The target is a DUF3892 domain-containing protein from Chryseobacterium, possibly a single domain of it: MEKWCDYGISNVSKENGEITEVYVHKDMGDYFQPIGVMTENQVIALIDKGFSFITILWGYPKWWQGAEVSVINGQNRRYLRTDKDETEKDNLLNLPLILI

The starting design is a 94-residue minibinder: MSSEEEMEKLIKEFEEAAEKGDFEEMKKILIEMVKVILELAKNVSEEKKMIVQQMFEDMIQQADKLPPDKRKEYLKNIGQMLLQMFERVIKKLQ

Backbone model:
């Protein structure tokens, strides 16, 4: 099975509509290995270093490929966005909620 | 027993199960860790708790598709993710 990316994001947490943390998995080719929770800034730092991120969607019995995650330079801060448009069903902001 | 004490007990039991290669016990303990965390997450609706619980149970059971050495690593990493979740939930209660 072919790798899709370096890492997959399955879930997000939000405060005031903004992403705070994400659940990250490593793409092992045959499966996604859960690795832990990262802040948005930690993911941005990894993308800056050249690692690729996608969203991944759980649909028993496997993960399905979502959208490419990229860094956007906003007016006052940098943030994560998927490469899908704002209609957004597999968009980063629409991923299943983490607990907080 | 406090939730912190309960989680500490579960962590020790998980580490013991991992050392023995007892994958069924590892899976059971991870599911118990999820339940402990969800009981503490008071700001989350019961509907959302059920969705999160089902996702983790499904993900835990997928370990059976992996050979034993990868299965152990897979389950250990879920454990680490759950501990990070627990720490986050505990901080919010303070």
């Amino acid at each position: 099975m072919e790798k899709w990316c370096d890492y997959g994001i399955s879930n997000v947490s939000k405060e005031n509509g903004e992403i705070t943390e994400v659940y990250v998995h490593k793409d092992m080719g045959d499966y996604f290995q859960p690795i832990g929770v990262m802040t948005e800034n930690q993911v941005i730092a990894l993308i800056d270093k050249g690692f690729s991120f996608i969203t991944i969607l759980w649909g028993y019995p496997k993960w399905w490929q979502g959208a490419e995650v990229s860094v956007i330079n906003g007016q006052n801060r940098r943030y994560l966005r998927t490469d899908k448009d704002e209609t957004e069903k597999d968009n980063l902001l629409n991923l299943p909620l983490i607990l907080i | 027993m406090s939730s912190e004490e309960e989680m500490e007990k579960l962590i020790k039991e998980f580490e013991e199960a991992a050392e023995k290669g007892d994958f069924e016990e590892m899976k059971k303990i991870l599911i118990e860790m999820v339940k402990v965390i969800l009981e503490l997450a008071k700001n989350v609706s019961e509907e959302k708790k059920m969705i999160v619980q089902q996702m983790f149970e499904d993900m835990i059971q997928q370990a059976d598709k992996l050979p034993p050495d990868k299965r152990k690593e897979y389950l250990k990493n879920i454990g680490q993710m759950l501990l990070q979740m627990f720490e986050r939930v505990i901080k919010k209660l303070q």

The site consists mostly of target strands and adjoining loops. Binder helix 4 lies along the target's Y31, Q33, P34, Y23, V37, E21 and I100, while helix 3 meets its N11, W58 and Y60. All structures and outcomes here are a computer model's predictions, not laboratory measurements. Each step makes one substitution in the binder and compares the result with the working design, the best so far.

Problem: What does I78L do in helix 4?

Solution: Predicted affinity increases greatly, and L78 enters the working design. Both side chains rest on the target's P34, but new contacts appear elsewhere: binder M59 reaches target W63, binder N77 meets P34, and binder K92 hydrogen-bonds to the backbone of target I100. Leucine branches farther from the backbone than isoleucine and suits helices better, which may help the whole face settle.

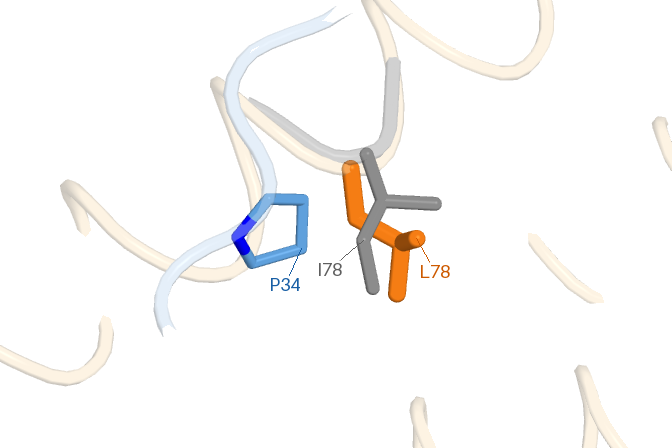
I78L beside target P34, with the old side chain gray, the new one orange and target residues blue. Each close-up shows one of several predicted models, with close polar atoms joined by dashes; the description keeps to bonds found in a majority of the models.

Problem: How does Q84I, farther along helix 4, fare?

Solution: It ranks far lower, so Q84 stays. The glutamine lies against target V37 and hydrogen-bonds to its backbone, whereas the variant cannot be placed reliably on the target. Isoleucine has no polar group, so it probably leaves that stretch of strand without a partner.

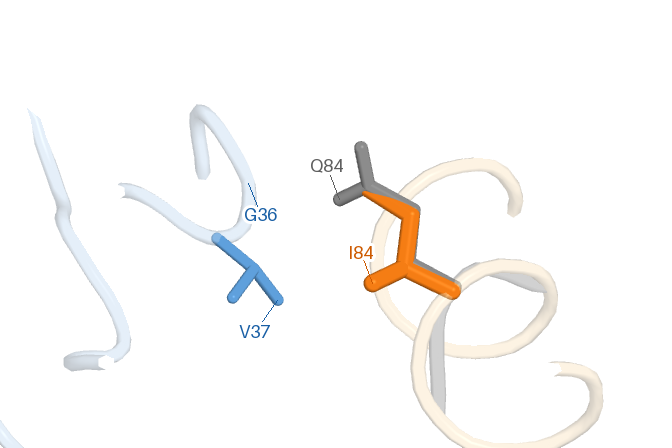
Q84I laid onto the earlier design's pose, with target G36 and V37.

Problem: What follows from M55R in helix 3?

Solution: The variant is much inferior by the score and is dropped. Arginine lies against the target's W58, as methionine now does, but the binder's D58 loses its hydrogen bond to that tryptophan. A long, charged side chain may fit beside the ring less comfortably than a nonpolar one.

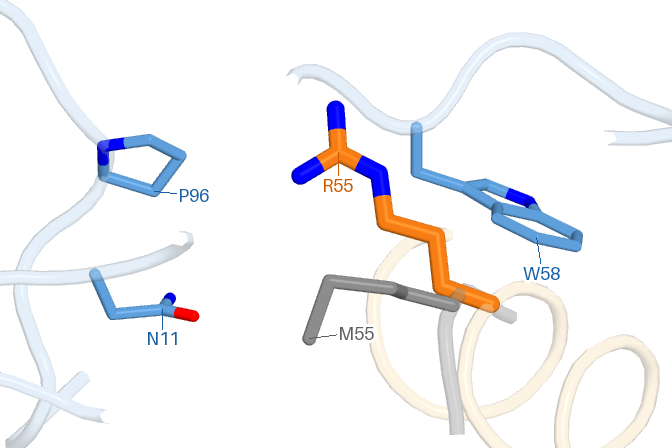
M55R with target N11, W58 and P96.

Problem: What is the effect of Y74Q in helix 4?

Solution: It is predicted to destabilize the complex severely, and Y74 remains. The tyrosine nestles against target Y31 and P34, while with glutamine no dependable binding arrangement emerges. A flexible amide likely cannot replace the broad ring and its hydroxyl.

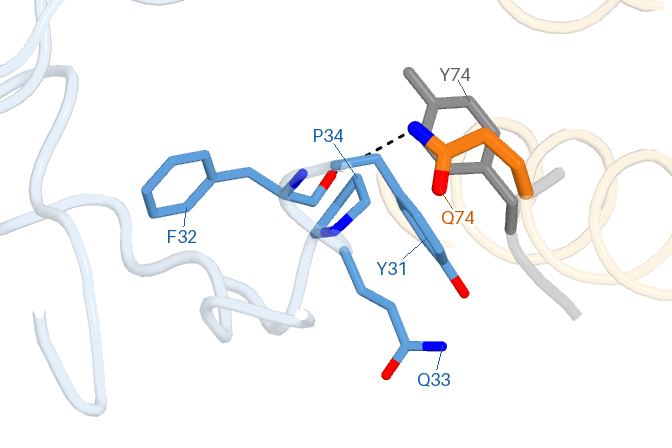
Y74Q with target Y31, F32, Q33 and P34.

Problem: And Y74F, at the same position?

Solution: Predicted affinity decreases sharply, so tyrosine is kept. Phenylalanine still contacts target Y31 and P34, yet binder V44 leaves target L99, binder K70 leaves Y31, and binder K92 loses its bond to target I100. The missing hydroxyl appears to matter, although the contacts show no partner for it.

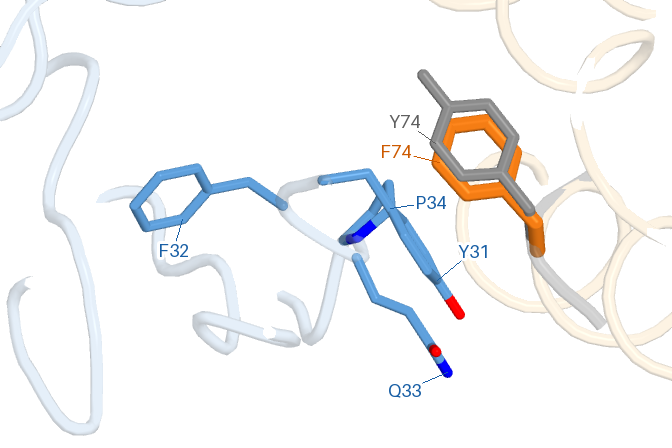
Y74F with target Y31, F32, Q33 and P34.

Problem: How does helix 3 respond to V52P?

Solution: The design ranks far lower and is set aside. Valine only grazes target L99, but with proline the binder's placement becomes uncertain. Proline lacks the backbone hydrogen that a helix uses for bonding, so a distorted helix is a likelier cause than the loss of so light a contact.

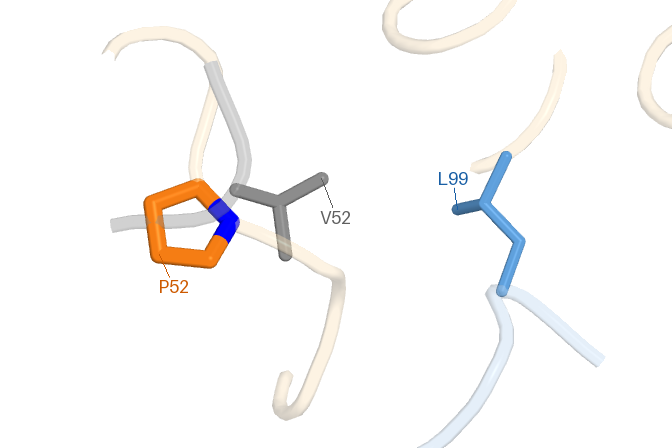
V52P beside target L99.

Problem: What does F56V bring to helix 3?

Solution: It brings a large decrease in predicted affinity, and F56 is retained. Phenylalanine reaches target I98, while the shorter valine holds no consistent target contact. Binder I51 and V52 pick up contacts at the target's tail, but V44 loses target L99, and binder M55 and D58 lose their interactions with target W58. The helix may shift once the ring is gone.

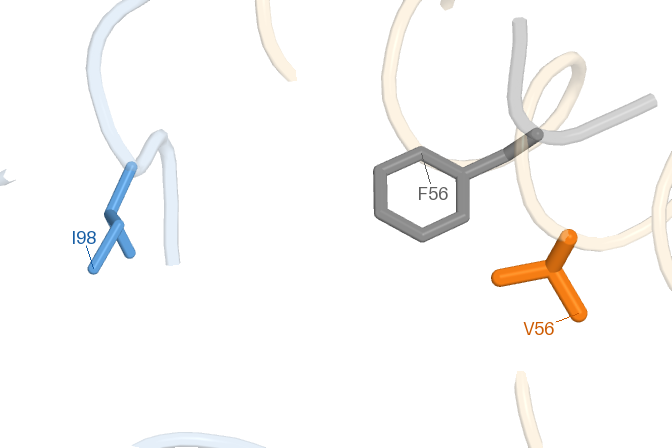
F56V beside target I98.

Problem: Where does K70V, in helix 4, rank?

Solution: It ranks well below the working design, which keeps K70. Either residue touches target Y31, though in the variant binder N77 parts from target P34. Lysine's long, flexible chain may lie along the ring more easily than valine, which also favors helices less.

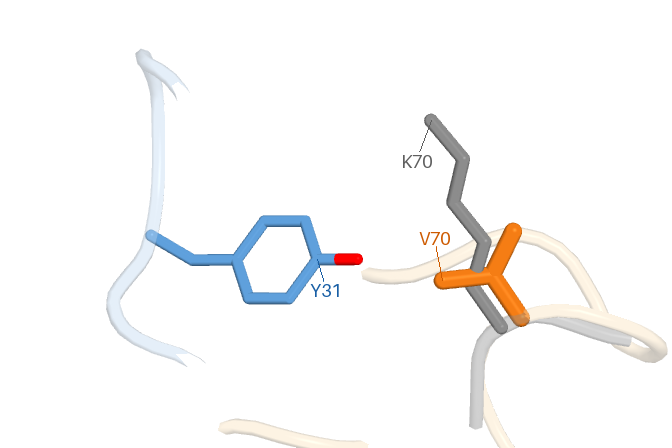
K70V beside target Y31.

Problem: What happens with Q62S in helix 3?

Solution: The variant is inferior by the score and goes no further. Glutamine leans on target W58, which serine scarcely reaches. Binder E73 gains a contact with target Q33, while binder N77 loses target P34. Serine is probably too short to cover the tryptophan.

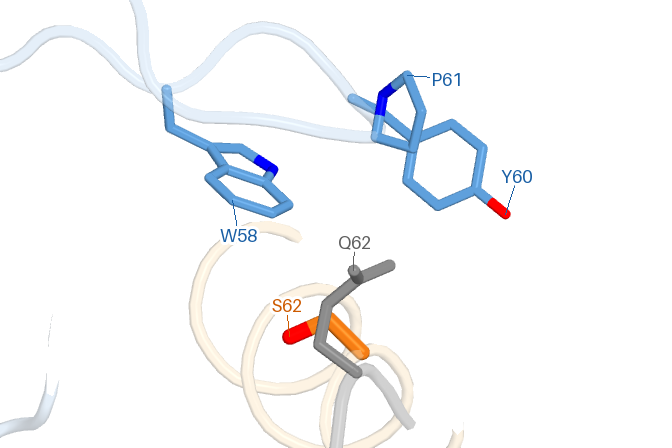
Q62S with target W58, Y60 and P61.

Problem: How does N77G in helix 4 compare?

Solution: It ranks higher, and G77 joins L78 in the working design. Asparagine sits against target P34, whereas glycine just brushes Q33, P34 and I35. Binder E73 gains a backbone hydrogen bond with target Q33 and binder V52 settles on target L99, although binder K92 loses its bond to target I100. Removing the side chain plausibly lets the helix draw closer to the strand.

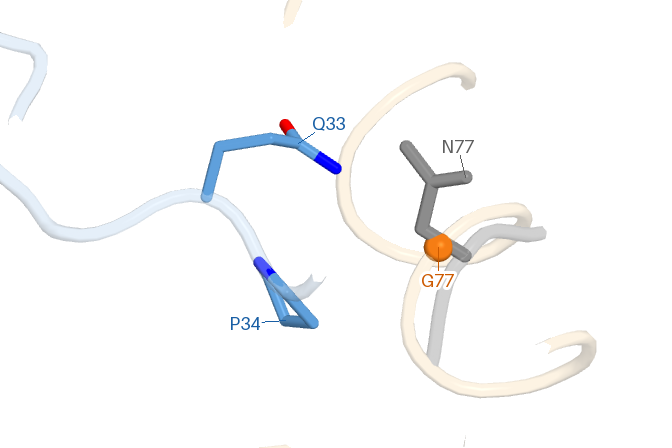
N77G with target Q33 and P34.

Problem: What comes of M85N in helix 4?

Solution: It is predicted to destabilize the complex greatly, so M85 stays. Methionine spans target Y23 and L99. Asparagine keeps Y23 and hydrogen-bonds to it, but no longer reaches L99. Binder V52 also leaves L99, while binder M55 gains target W63. The new bond seems poor compensation for a long side chain on a hydrophobic patch.

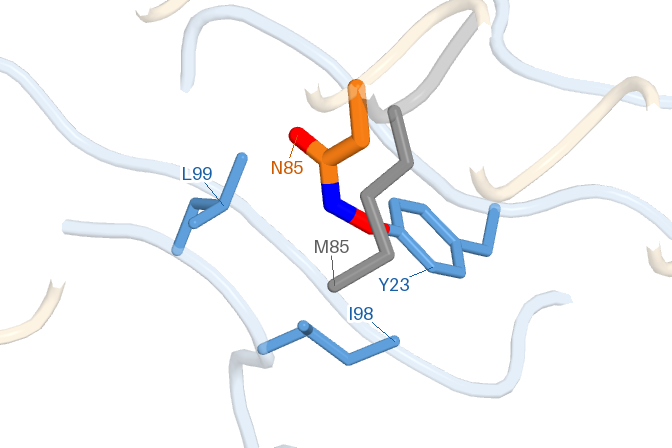
M85N with target Y23, I98 and L99.

Problem: What does R88F do, later in helix 4?

Solution: Predicted affinity decreases steeply, and the substitution is discarded. Arginine contacts target E21 and V37 and forms a salt bridge with E21. Phenylalanine merely skims target S13, E21 and I98, and binder K92 comes away from target I100. An uncharged ring presumably makes a poor partner for the glutamate.

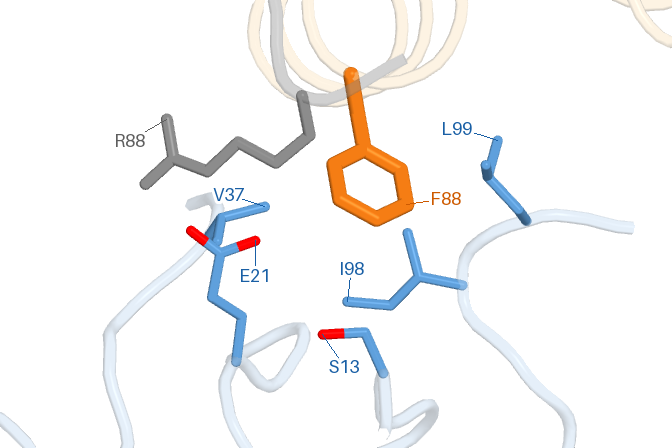
R88F with target S13, E21, V37, I98 and L99.

Problem: How does the binder fare with D58N in helix 3?

Solution: It ranks lower, leaving D58 in place. Aspartate touches target W58 and Y60 and hydrogen-bonds to the tryptophan. Asparagine, similar in size but uncharged, keeps only Y60, and binder V52 loses target L99. It may occupy the same space while offering less in return.

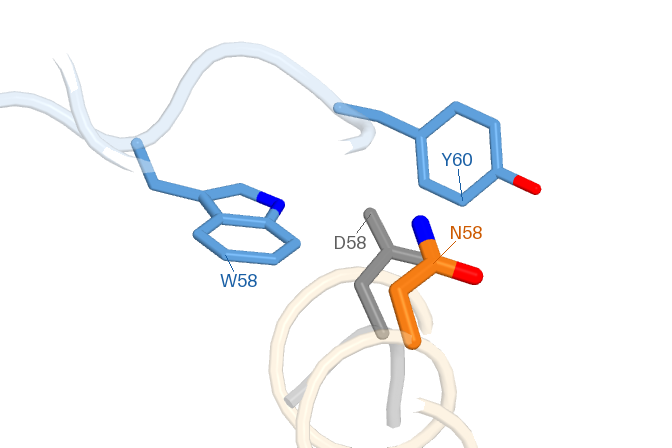
D58N with target W58 and Y60.

Problem: What is the result of K65M in helix 3?

Solution: Predicted affinity is essentially unchanged, and the working design keeps K65. Lysine only glances off target P61, and methionine has no lasting target contact. Binder V52 slips off target L99 without evident cost. Position 65 seems to lie at the rim of the interface.

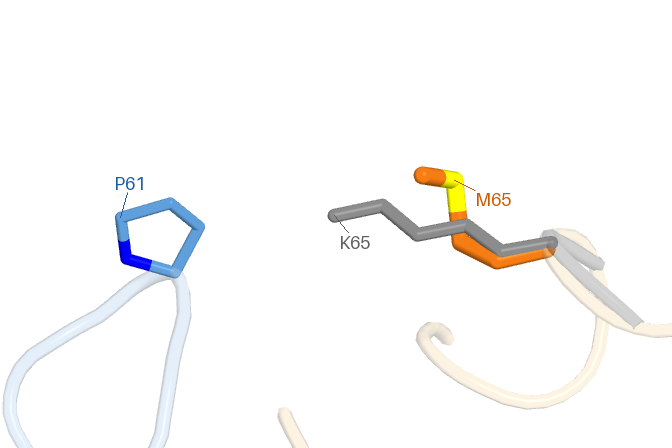
K65M beside target P61.

Problem: What does G77T do in helix 4?

Solution: It is inferior by the score, so glycine stays. Threonine replaces glycine's faint contacts with a hydrogen bond to the backbone of target P34, and binder V89 gains target L99. However, binder E73 loses its backbone bond with target Q33, and V52 leaves L99. Like asparagine, threonine may hold the helix away from the strand.

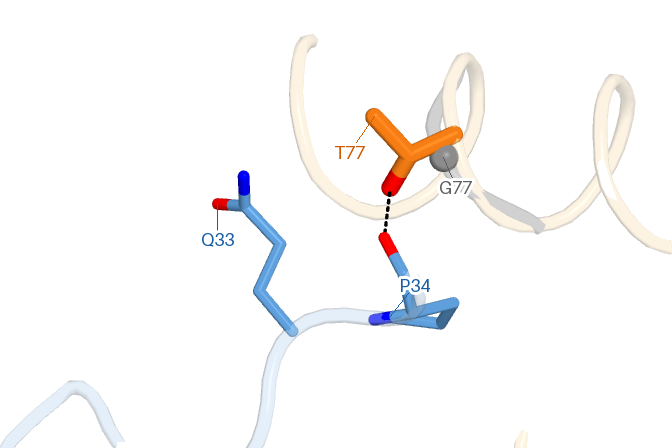
G77T with target Q33 and P34.

Problem: What is the outcome of D58G in helix 3?

Solution: Predicted affinity increases, and G58 is carried forward. Glycine gives up aspartate's hydrogen bond to target W58 and only lightly touches W58 and Y60. Binder Q80 gains a hydrogen bond to the backbone of target I35, while binder M85 loses target L99. The aspartate's bond is thus dispensable: extra room beside the rings, which asparagine does not provide, may be worth more.

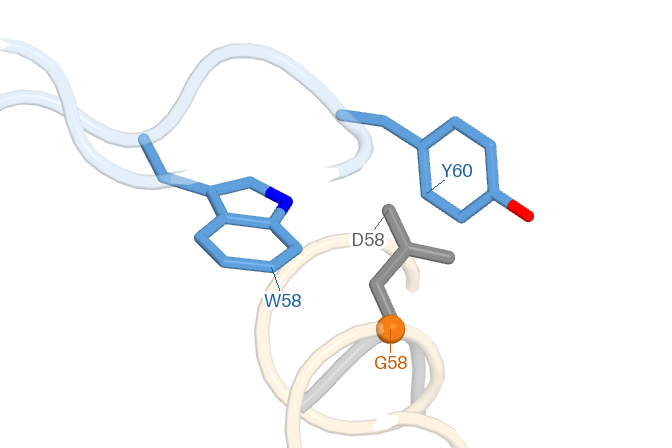
D58G with target W58 and Y60.

The best design overall combines I78L, N77G and D58G. It ranks far higher than the start, and its interface is predicted with confidence: MSSEEEMEKLIKEFEEAAEKGDFEEMKKILIEMVKVILELAKNVSEEKKMIVQQMFEGMIQQADKLPPDKRKEYLKGLGQMLLQMFERVIKKLQ

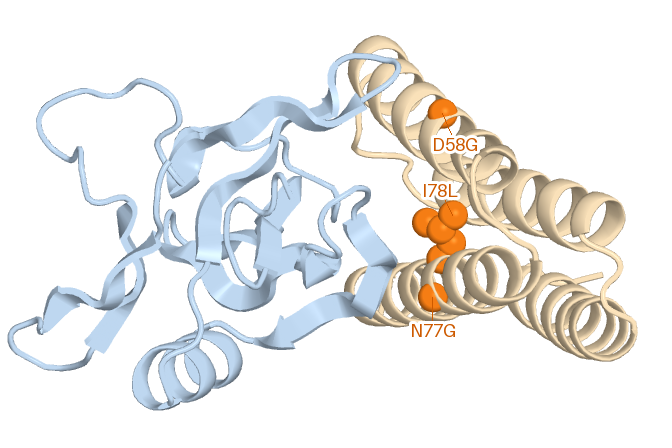
The final complex, with the target pale blue, the binder pale orange and side chains that differ from the start as orange spheres.

The predictions favor a binder whose helix 4 fits closely along the target's strands. Around target Y31 and P34, they prefer the binder's long K70, tyrosine at 74, leucine at 78 and glycine at 77. Binder M81 and M85 cover target Y23. Binder Q84 supplies a hydrogen bond to the backbone of target V37, and R88 a positive charge for target E21, with E73 and Q80 adding bonds at target Q33 and I35. In helix 3, they favor nonpolar M55 by target W58, bulky F56 on target I98, glutamine over serine at 62 and glycine at 58.

They disfavor proline at binder position 52, charge at 55, shorter side chains at 56, 62, 70 and 85, loss of the hydroxyl at 74, and hydrophobic replacements at 84 and 88. An added hydrogen bond at 77 or 85 does not appear to make up for a poorer fit.